# Designing a nanobody against an Ada metal-binding domain

The surface this nanobody covers is a patch of short strands and loops, edged by helices, on an Ada metal-binding domain-containing protein from Actinomycetes. It mixes alanines and threonines with aromatic rings and a few charges.

Target sequence: MIPSREVCLRAVASRDARFDGEFFTAVATTGIYCRPSCPALTPRPENTAFYPTAAAAQDAGFRACRRCRPDTVPGSAAWDVRADT

Starting nanobody: EVQLVESGGGLVQPGGSLRLSCAASGSISSMTVEAWYRQAPGKGRELVAGIDSGGYTDYADSVKGRFTISRDNAKNTLYLQMNSLRPEDTAVYYCAFLKLNYGTGTFKRYWGQGTLVTVSS

Computed backbone of the complex, before any changes:
Amino acid sequence: MIPSREVCLRAVASRDARFDGEFFTAVATTGIYCRPSCPALTPRPENTAFYPTAAAAQDAGFRACRRCRPDTVPGSAAWDVRADT
Amino acid sequence: EVQLVESGGGLVQPGGSLRLSCAASGSISSMTVEAWYRQAPGKGRELVAGIDSGGYTDYADSVKGRFTISRDNAKNTLYLQMNSLRPEDTAVYYCAFLKLNYGTGTFKRYWGQGTLVTVSS
Repeated sequence: MIPSREVCLRAVASRDARFDGEFFTAVATTGIYCRPSCPALTPRPENTAFYPTAAAAQDAGFRACRRCRPDTVPGSAAWDVRADT
Repeated sequence: EVQLVESGGGLVQPGGSLRLSCAASGSISSMTVEAWYRQAPGKGRELVAGIDSGGYTDYADSVKGRFTISRDNAKNTLYLQMNSLRPEDTAVYYCAFLKLNYGTGTFKRYWGQGTLVTVSS
């Protein structure tokens, strides 16, 4: 179960990496989903949805962000690659 | 109920232009995002362009600088201006209106029937 929408929005606004892997952020105008800490992520609330897993986001028609690689396994080398910008 | 009707598709030569229209009717005031998707033969449906309720727009990398999404709120019509068309733009184009369900935190998509765009000499 993911946090409330309010908590998710606050986590994304602060780029709180403690939530990475707990939920995934989908942006309707780009068709992309991201991890909460993604540095490129500045979503508008009205075009943002939250999913409990990468699979759920993919089933909803969103594709993985190339920058934060939310489609990788948490703890893997690919997941640990940081996107600093 | 929501009804979306696309028009403006057709056959066009490479380098040509087309303007797609999506006339929307029904209970559309709660929609937060309006978008164009396309589906080429044998491919999945992909987002091409989106516009949100505040007028913010975004585009797939493959169409940036060539396609423009716009909306006429008085006519409840969504447009896609497609310039400098290429054979790889050949697809069925769908408009979609998206409603954010605040209870589930997810989007529901409402689809039109699609309009075929063929770019061929």

Numbering is sequential along each chain, with no antibody scheme. All structures and binding outcomes here are computed estimates, and none has been measured. Every mutation is in the binder, and each variant is compared with the parent sequence, the best design so far.

## V33F

V33, in CDR1, rests against target A28, T29 and N47. With V33F, binding would probably be compromised. The model finds no reliable placement for the binder, so this parent may accommodate the larger ring poorly.

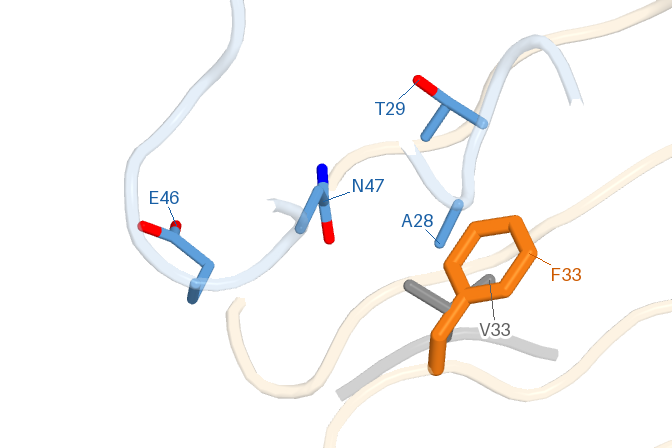
V33F near target A28, T29, E46 and N47, with the old side chain gray, the new one orange and target residues blue. Dashes in these pictures mark polar contacts in a single prediction; the description keeps to bonds found in a majority of the models.

## D58H

D58, in CDR2, lies against target T29 and T30. D58H retains the parent's predicted affinity. Histidine meets the same threonines, suggesting that they need no negative charge here. Small gains and losses elsewhere may cancel.

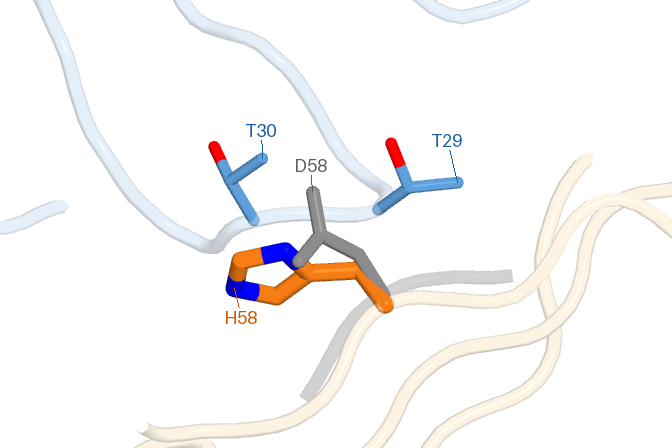
D58H beside target T29 and T30.

## T32V/V33F

T32 hydrogen-bonds to the backbone of target E46, and V33 adjoins target A28, T29 and N47. Relative to the parent, the pair weakens the predicted interaction. No dependable complex emerges. Valine lacks threonine's hydroxyl, but V33F alone could explain a loss.

This variant also carries G105N, at a CDR3 glycine whose backbone pairs with target F50.

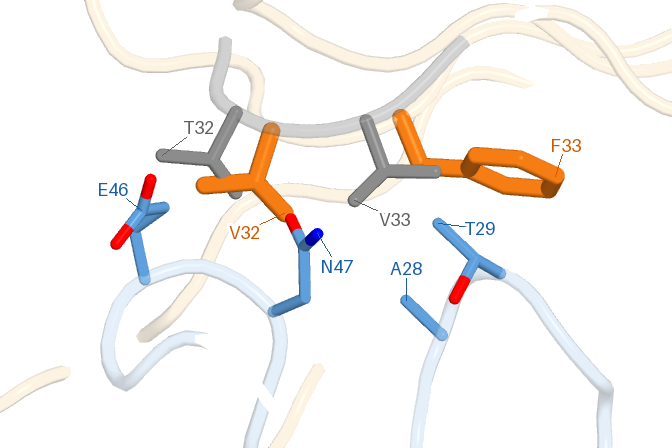
T32V and V33F near target A28, T29, E46 and N47.

## F107W

F107, in CDR3, covers target A28, N47, T48 and A49. With F107W, binding would probably be unchanged. Tryptophan keeps these contacts, reaches target F62 and adds hydrogen bonds involving target A26 and Y51. The site appears roomy, but extra contacts need not bring a benefit.

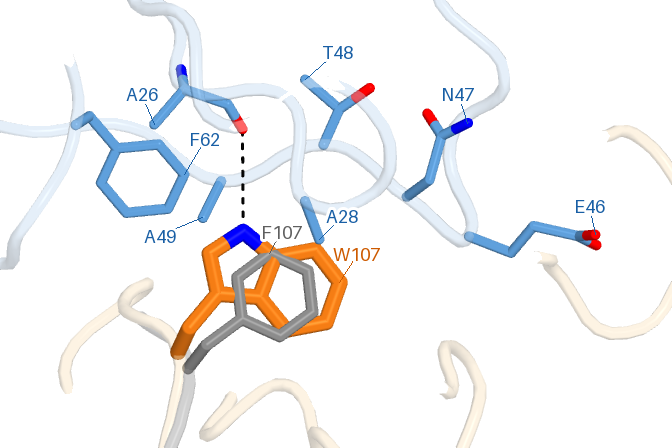
F107W among target A26, A28, N47, T48, A49 and F62.

## D52R/S53R/Y56K

In CDR2, D52 forms a salt bridge with target R44 and a hydrogen bond with N47, while sitting near the like-charged E46. S53 grazes target E46, and Y56 leans on R44. Predicted affinity falls far below the parent's. The binder's placement becomes uncertain, plausibly because the added positive charges repel target R44.

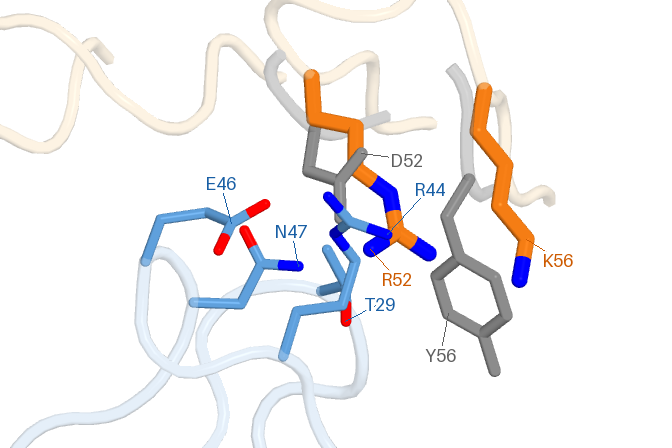
D52R and Y56K near target R44, E46 and N47.

## D52F

Here D52, the partner of target R44 and N47, changes alone. Relative to the parent, D52F makes the predicted interaction weaker. No convincing binding arrangement remains. Phenylalanine offers neither a salt bridge nor a side-chain hydrogen bond, so this polar spot probably suits aspartate better.

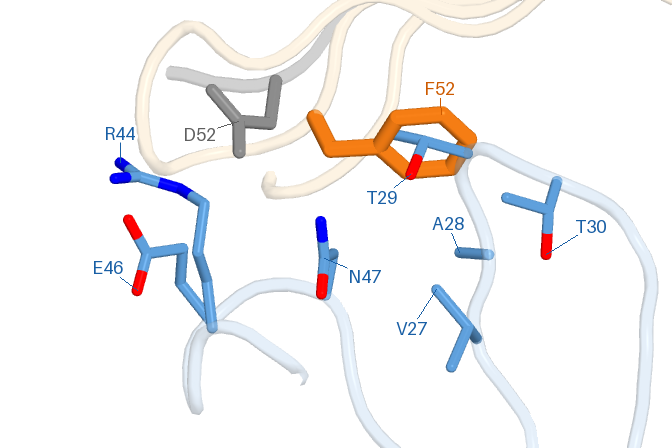
D52F, laid onto the earlier design's pose, near target T29, R44, E46 and N47.

## V33F/D58E/T106Q

V33 and D58 both touch target T29, while T106, in CDR3, rests on target Y51. These mutations would probably impair binding. The complex cannot be modelled reliably, and since V33F does that alone, we learn little about its companions.

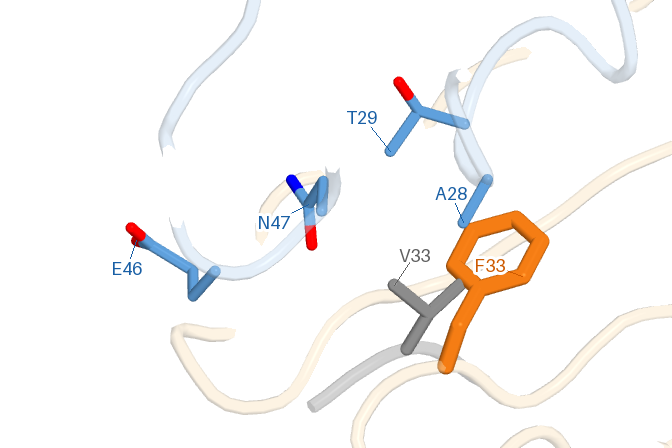
V33F near target A28, T29 and N47.

## I51V

I51, in CDR2, only brushes target T29. I51V keeps predicted affinity at about the parent's level. Valine is equally peripheral, so the lost methylene group probably contributes little.

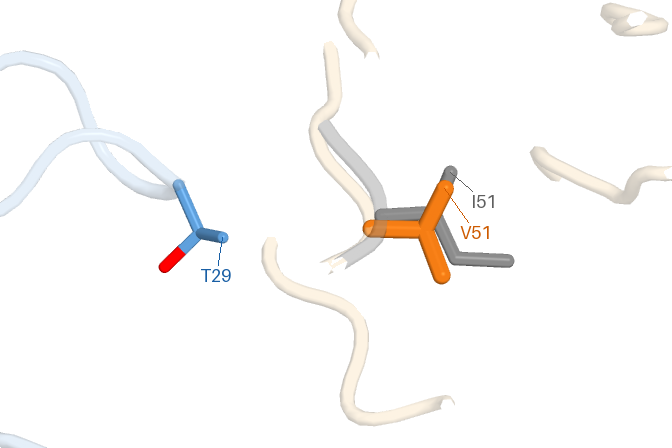
I51V beside target T29.

## Y56E/D58H/G105S

Y56 leans on target R44, D58 meets target T29 and T30, and G105 shares a backbone hydrogen bond with target F50. Together, the mutations strengthen the predicted interaction, and this variant becomes the parent.

S105 keeps the backbone bond and adds contact with F50. H58 stays on the threonines, while E56 only skims R44, though its charge may suit that neighborhood. Binder T32 loses its bond to target E46. D58H was neutral alone, which points toward the other mutations or the combination.

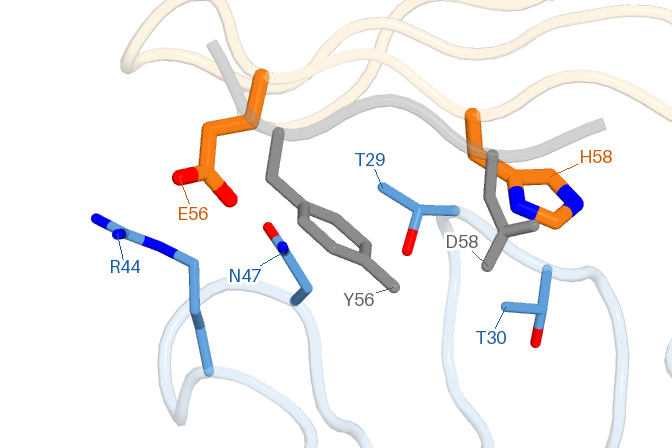
Y56E and D58H near target T29, T30, R44 and N47.

## S105W

S105 both touches target F50 and bonds to its backbone. With S105W, binding would probably suffer. Tryptophan gives up F50 for target R5, which binder Y102 no longer contacts. The bulky ring likely pulls the loop out of its backbone pairing.

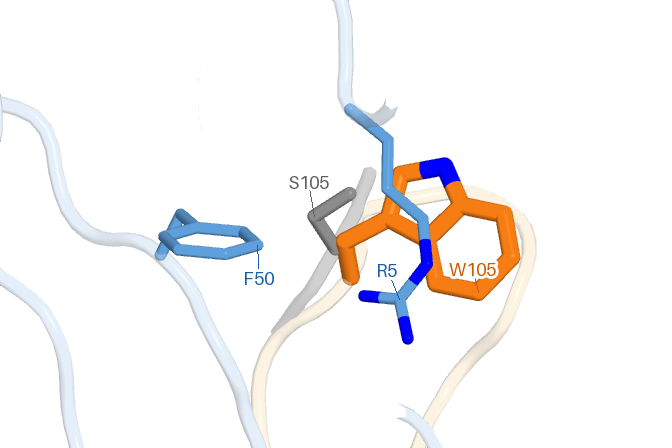
S105W near target R5 and F50.

## M31I/V33F/T106Q

M31, in CDR1, has no consistent target contact. V33 now touches target A28 and T29, and T106 rests on target Y51. Predicted affinity improves over the parent's, so all three mutations are carried forward.

F33 and Q106 keep their predecessors' partners, and I31 has no lasting contact. Framework L47 gains target G31, while D52 loses its bond to target N47. These shifts do not explain the gain. Notice that V33F, previously harmful, is accommodated here: its effect seems to depend on the surrounding sequence.

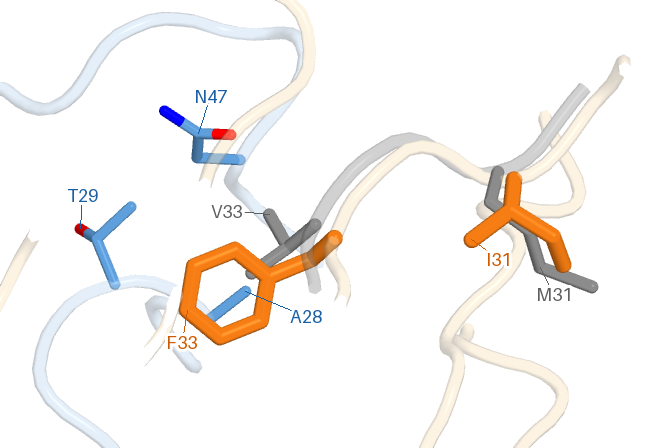
M31I and V33F near target A28, T29 and N47.

## H58D/S105T/Q106T

H58 touches target T29, S105 touches target R5 and pairs with F50, and Q106 lies on target Y51. Relative to the parent, these mutations make the predicted interaction far weaker. The binder has no settled position. Two changes restore starting residues, which casts suspicion on the branched T105 crowding the backbone pairing, although the reversions could matter beside F33.

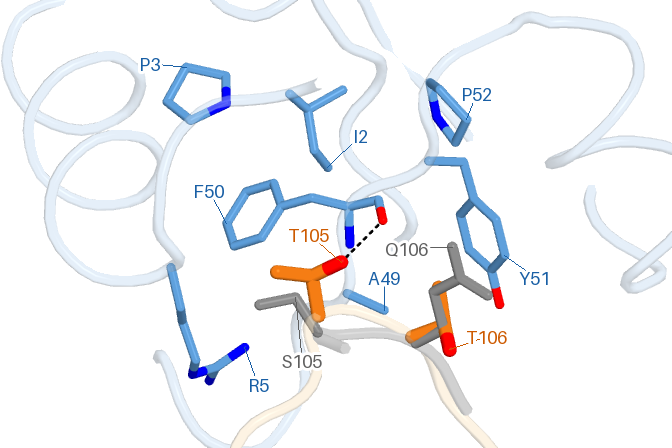
S105T and Q106T near target R5, F50 and Y51.

## L98M/F107L/R109Y

In CDR3, L98 grazes target A28. F107 spans target A28, N47 to A49 and F62, with a backbone hydrogen bond to Y51. R109 bonds to the backbone of target A60 and touches F62. With these mutations, binding would probably be severely compromised.

M98 has no regular partner, L107 loses N47 and T48, and Y109 keeps the A60 bond while lying against A60 and F62. Losing the ring at 107 or adding one at 109 could be responsible.

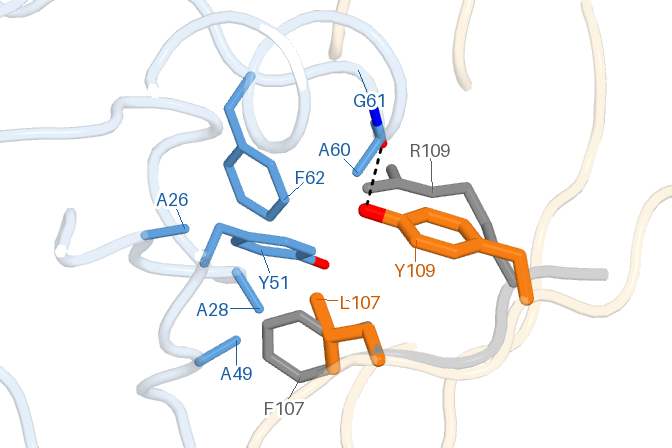
F107L and R109Y near target A28, A49, Y51, A60 and F62.

## R109G

Now R109, with its contacts to target A60 and F62, changes alone. Predicted affinity rises far above the parent's, and R109G is carried forward.

Glycine makes no sustained target contact, and F107 lets go of target N47 and T48, so contacts alone cannot explain the gain. Removing a long, charged side chain may relieve crowding or let CDR3 settle better. A modelled hydrogen bond does not guarantee that a residue helps.

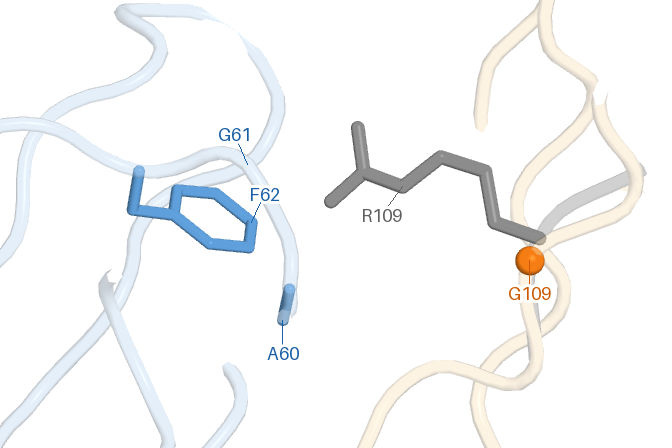
R109G near target A60, G61 and F62.

## F33V

F33 lies against target A28 and T29. Relative to the parent, F33V makes the predicted interaction neither stronger nor weaker, so F33 stays. Valine keeps only A28, while F107 regains target T48. The ring seems dispensable in this background.

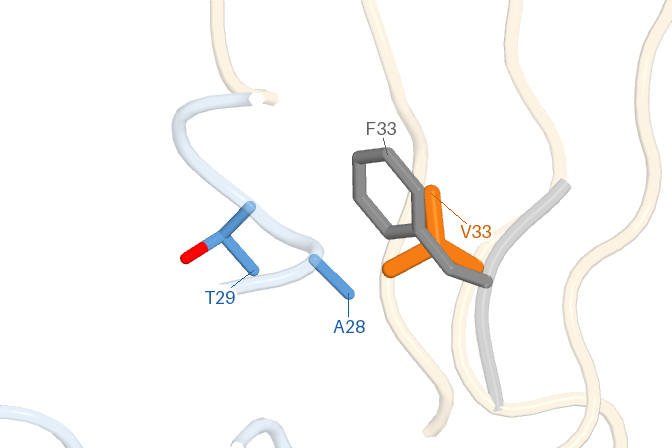
F33V beside target A28 and T29.

## F33W/L100W/Q106F

F33 touches target A28 and T29, L100 in CDR3 touches target E46 and A49, and Q106 meets target Y51. These mutations would probably damage binding badly. No trustworthy complex is found. Three enlarged side chains may overfill the interface, though none is tested separately.

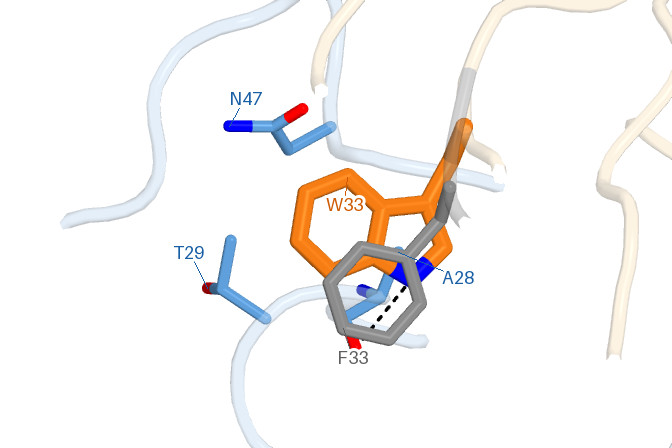
F33W near target A28, T29 and N47.

## F33R/L100G/Y102W

F33 and L100 cover target A28, T29, E46 and A49, and Y102, in CDR3, leans on target R5. Predicted affinity drops far below the parent's. Again the binder's placement is unresolved. Arginine brings charge to an uncharged spot, glycine removes a hydrophobic contact, and tryptophan adds bulk. Any of these could contribute.

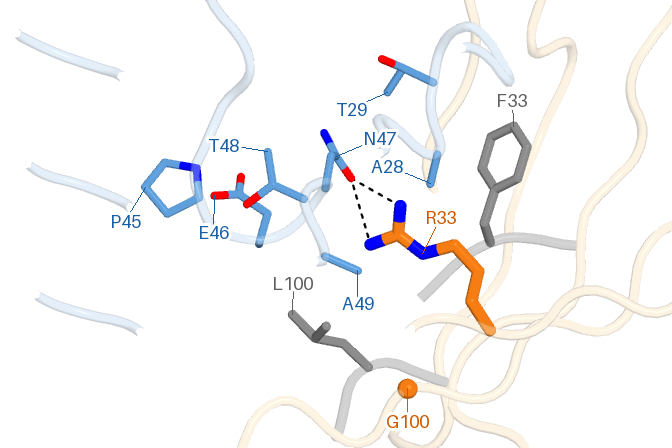
F33R and L100G near target A28, T29, E46 and A49.

## What this target wants from a binder

The best design carries M31I/V33F/Y56E/D58H/G105S/T106Q/R109G. It is predicted to bind far better than the starting nanobody, with a confidently modelled interface.

Final sequence: EVQLVESGGGLVQPGGSLRLSCAASGSISSITFEAWYRQAPGKGRELVAGIDSGGETHYADSVKGRFTISRDNAKNTLYLQMNSLRPEDTAVYYCAFLKLNYGTSQFKGYWGQGTLVTVSS

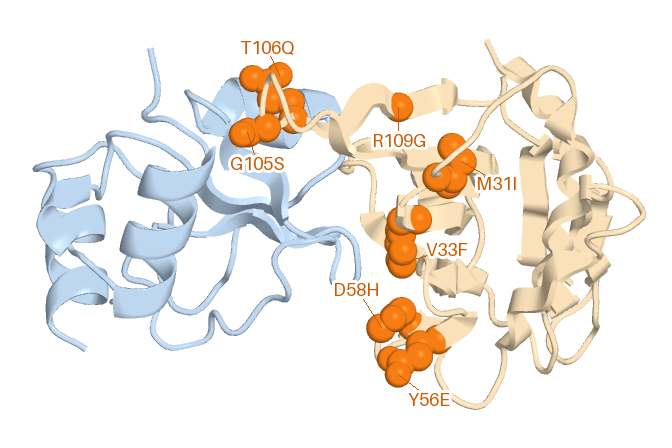
The final complex, with the target pale blue, the binder pale orange and side chains that differ from the start as orange spheres.

The predictions favor a CDR3 laid along target A49 to Y51. Position 105 should be small, like serine, preserving the backbone bond to target F50. An aromatic ring at 107 covers target A28, A49 and F62, and glycine is strongly preferred to arginine at 109. Q106 on target Y51, L100 on target E46 and A49, and Y102 on target R5 complete this loop's contacts, though their individual contributions are untested.

Binder positions 33, 47 and 58 cover target A28 to G31. The predictions accept valine or, in a suitable background, phenylalanine at 33, alongside L47 and H58. They favor aspartate over phenylalanine at 52, and disfavor clustered positive charge near target R44, tryptophan at 105, and several bulky substitutions at once.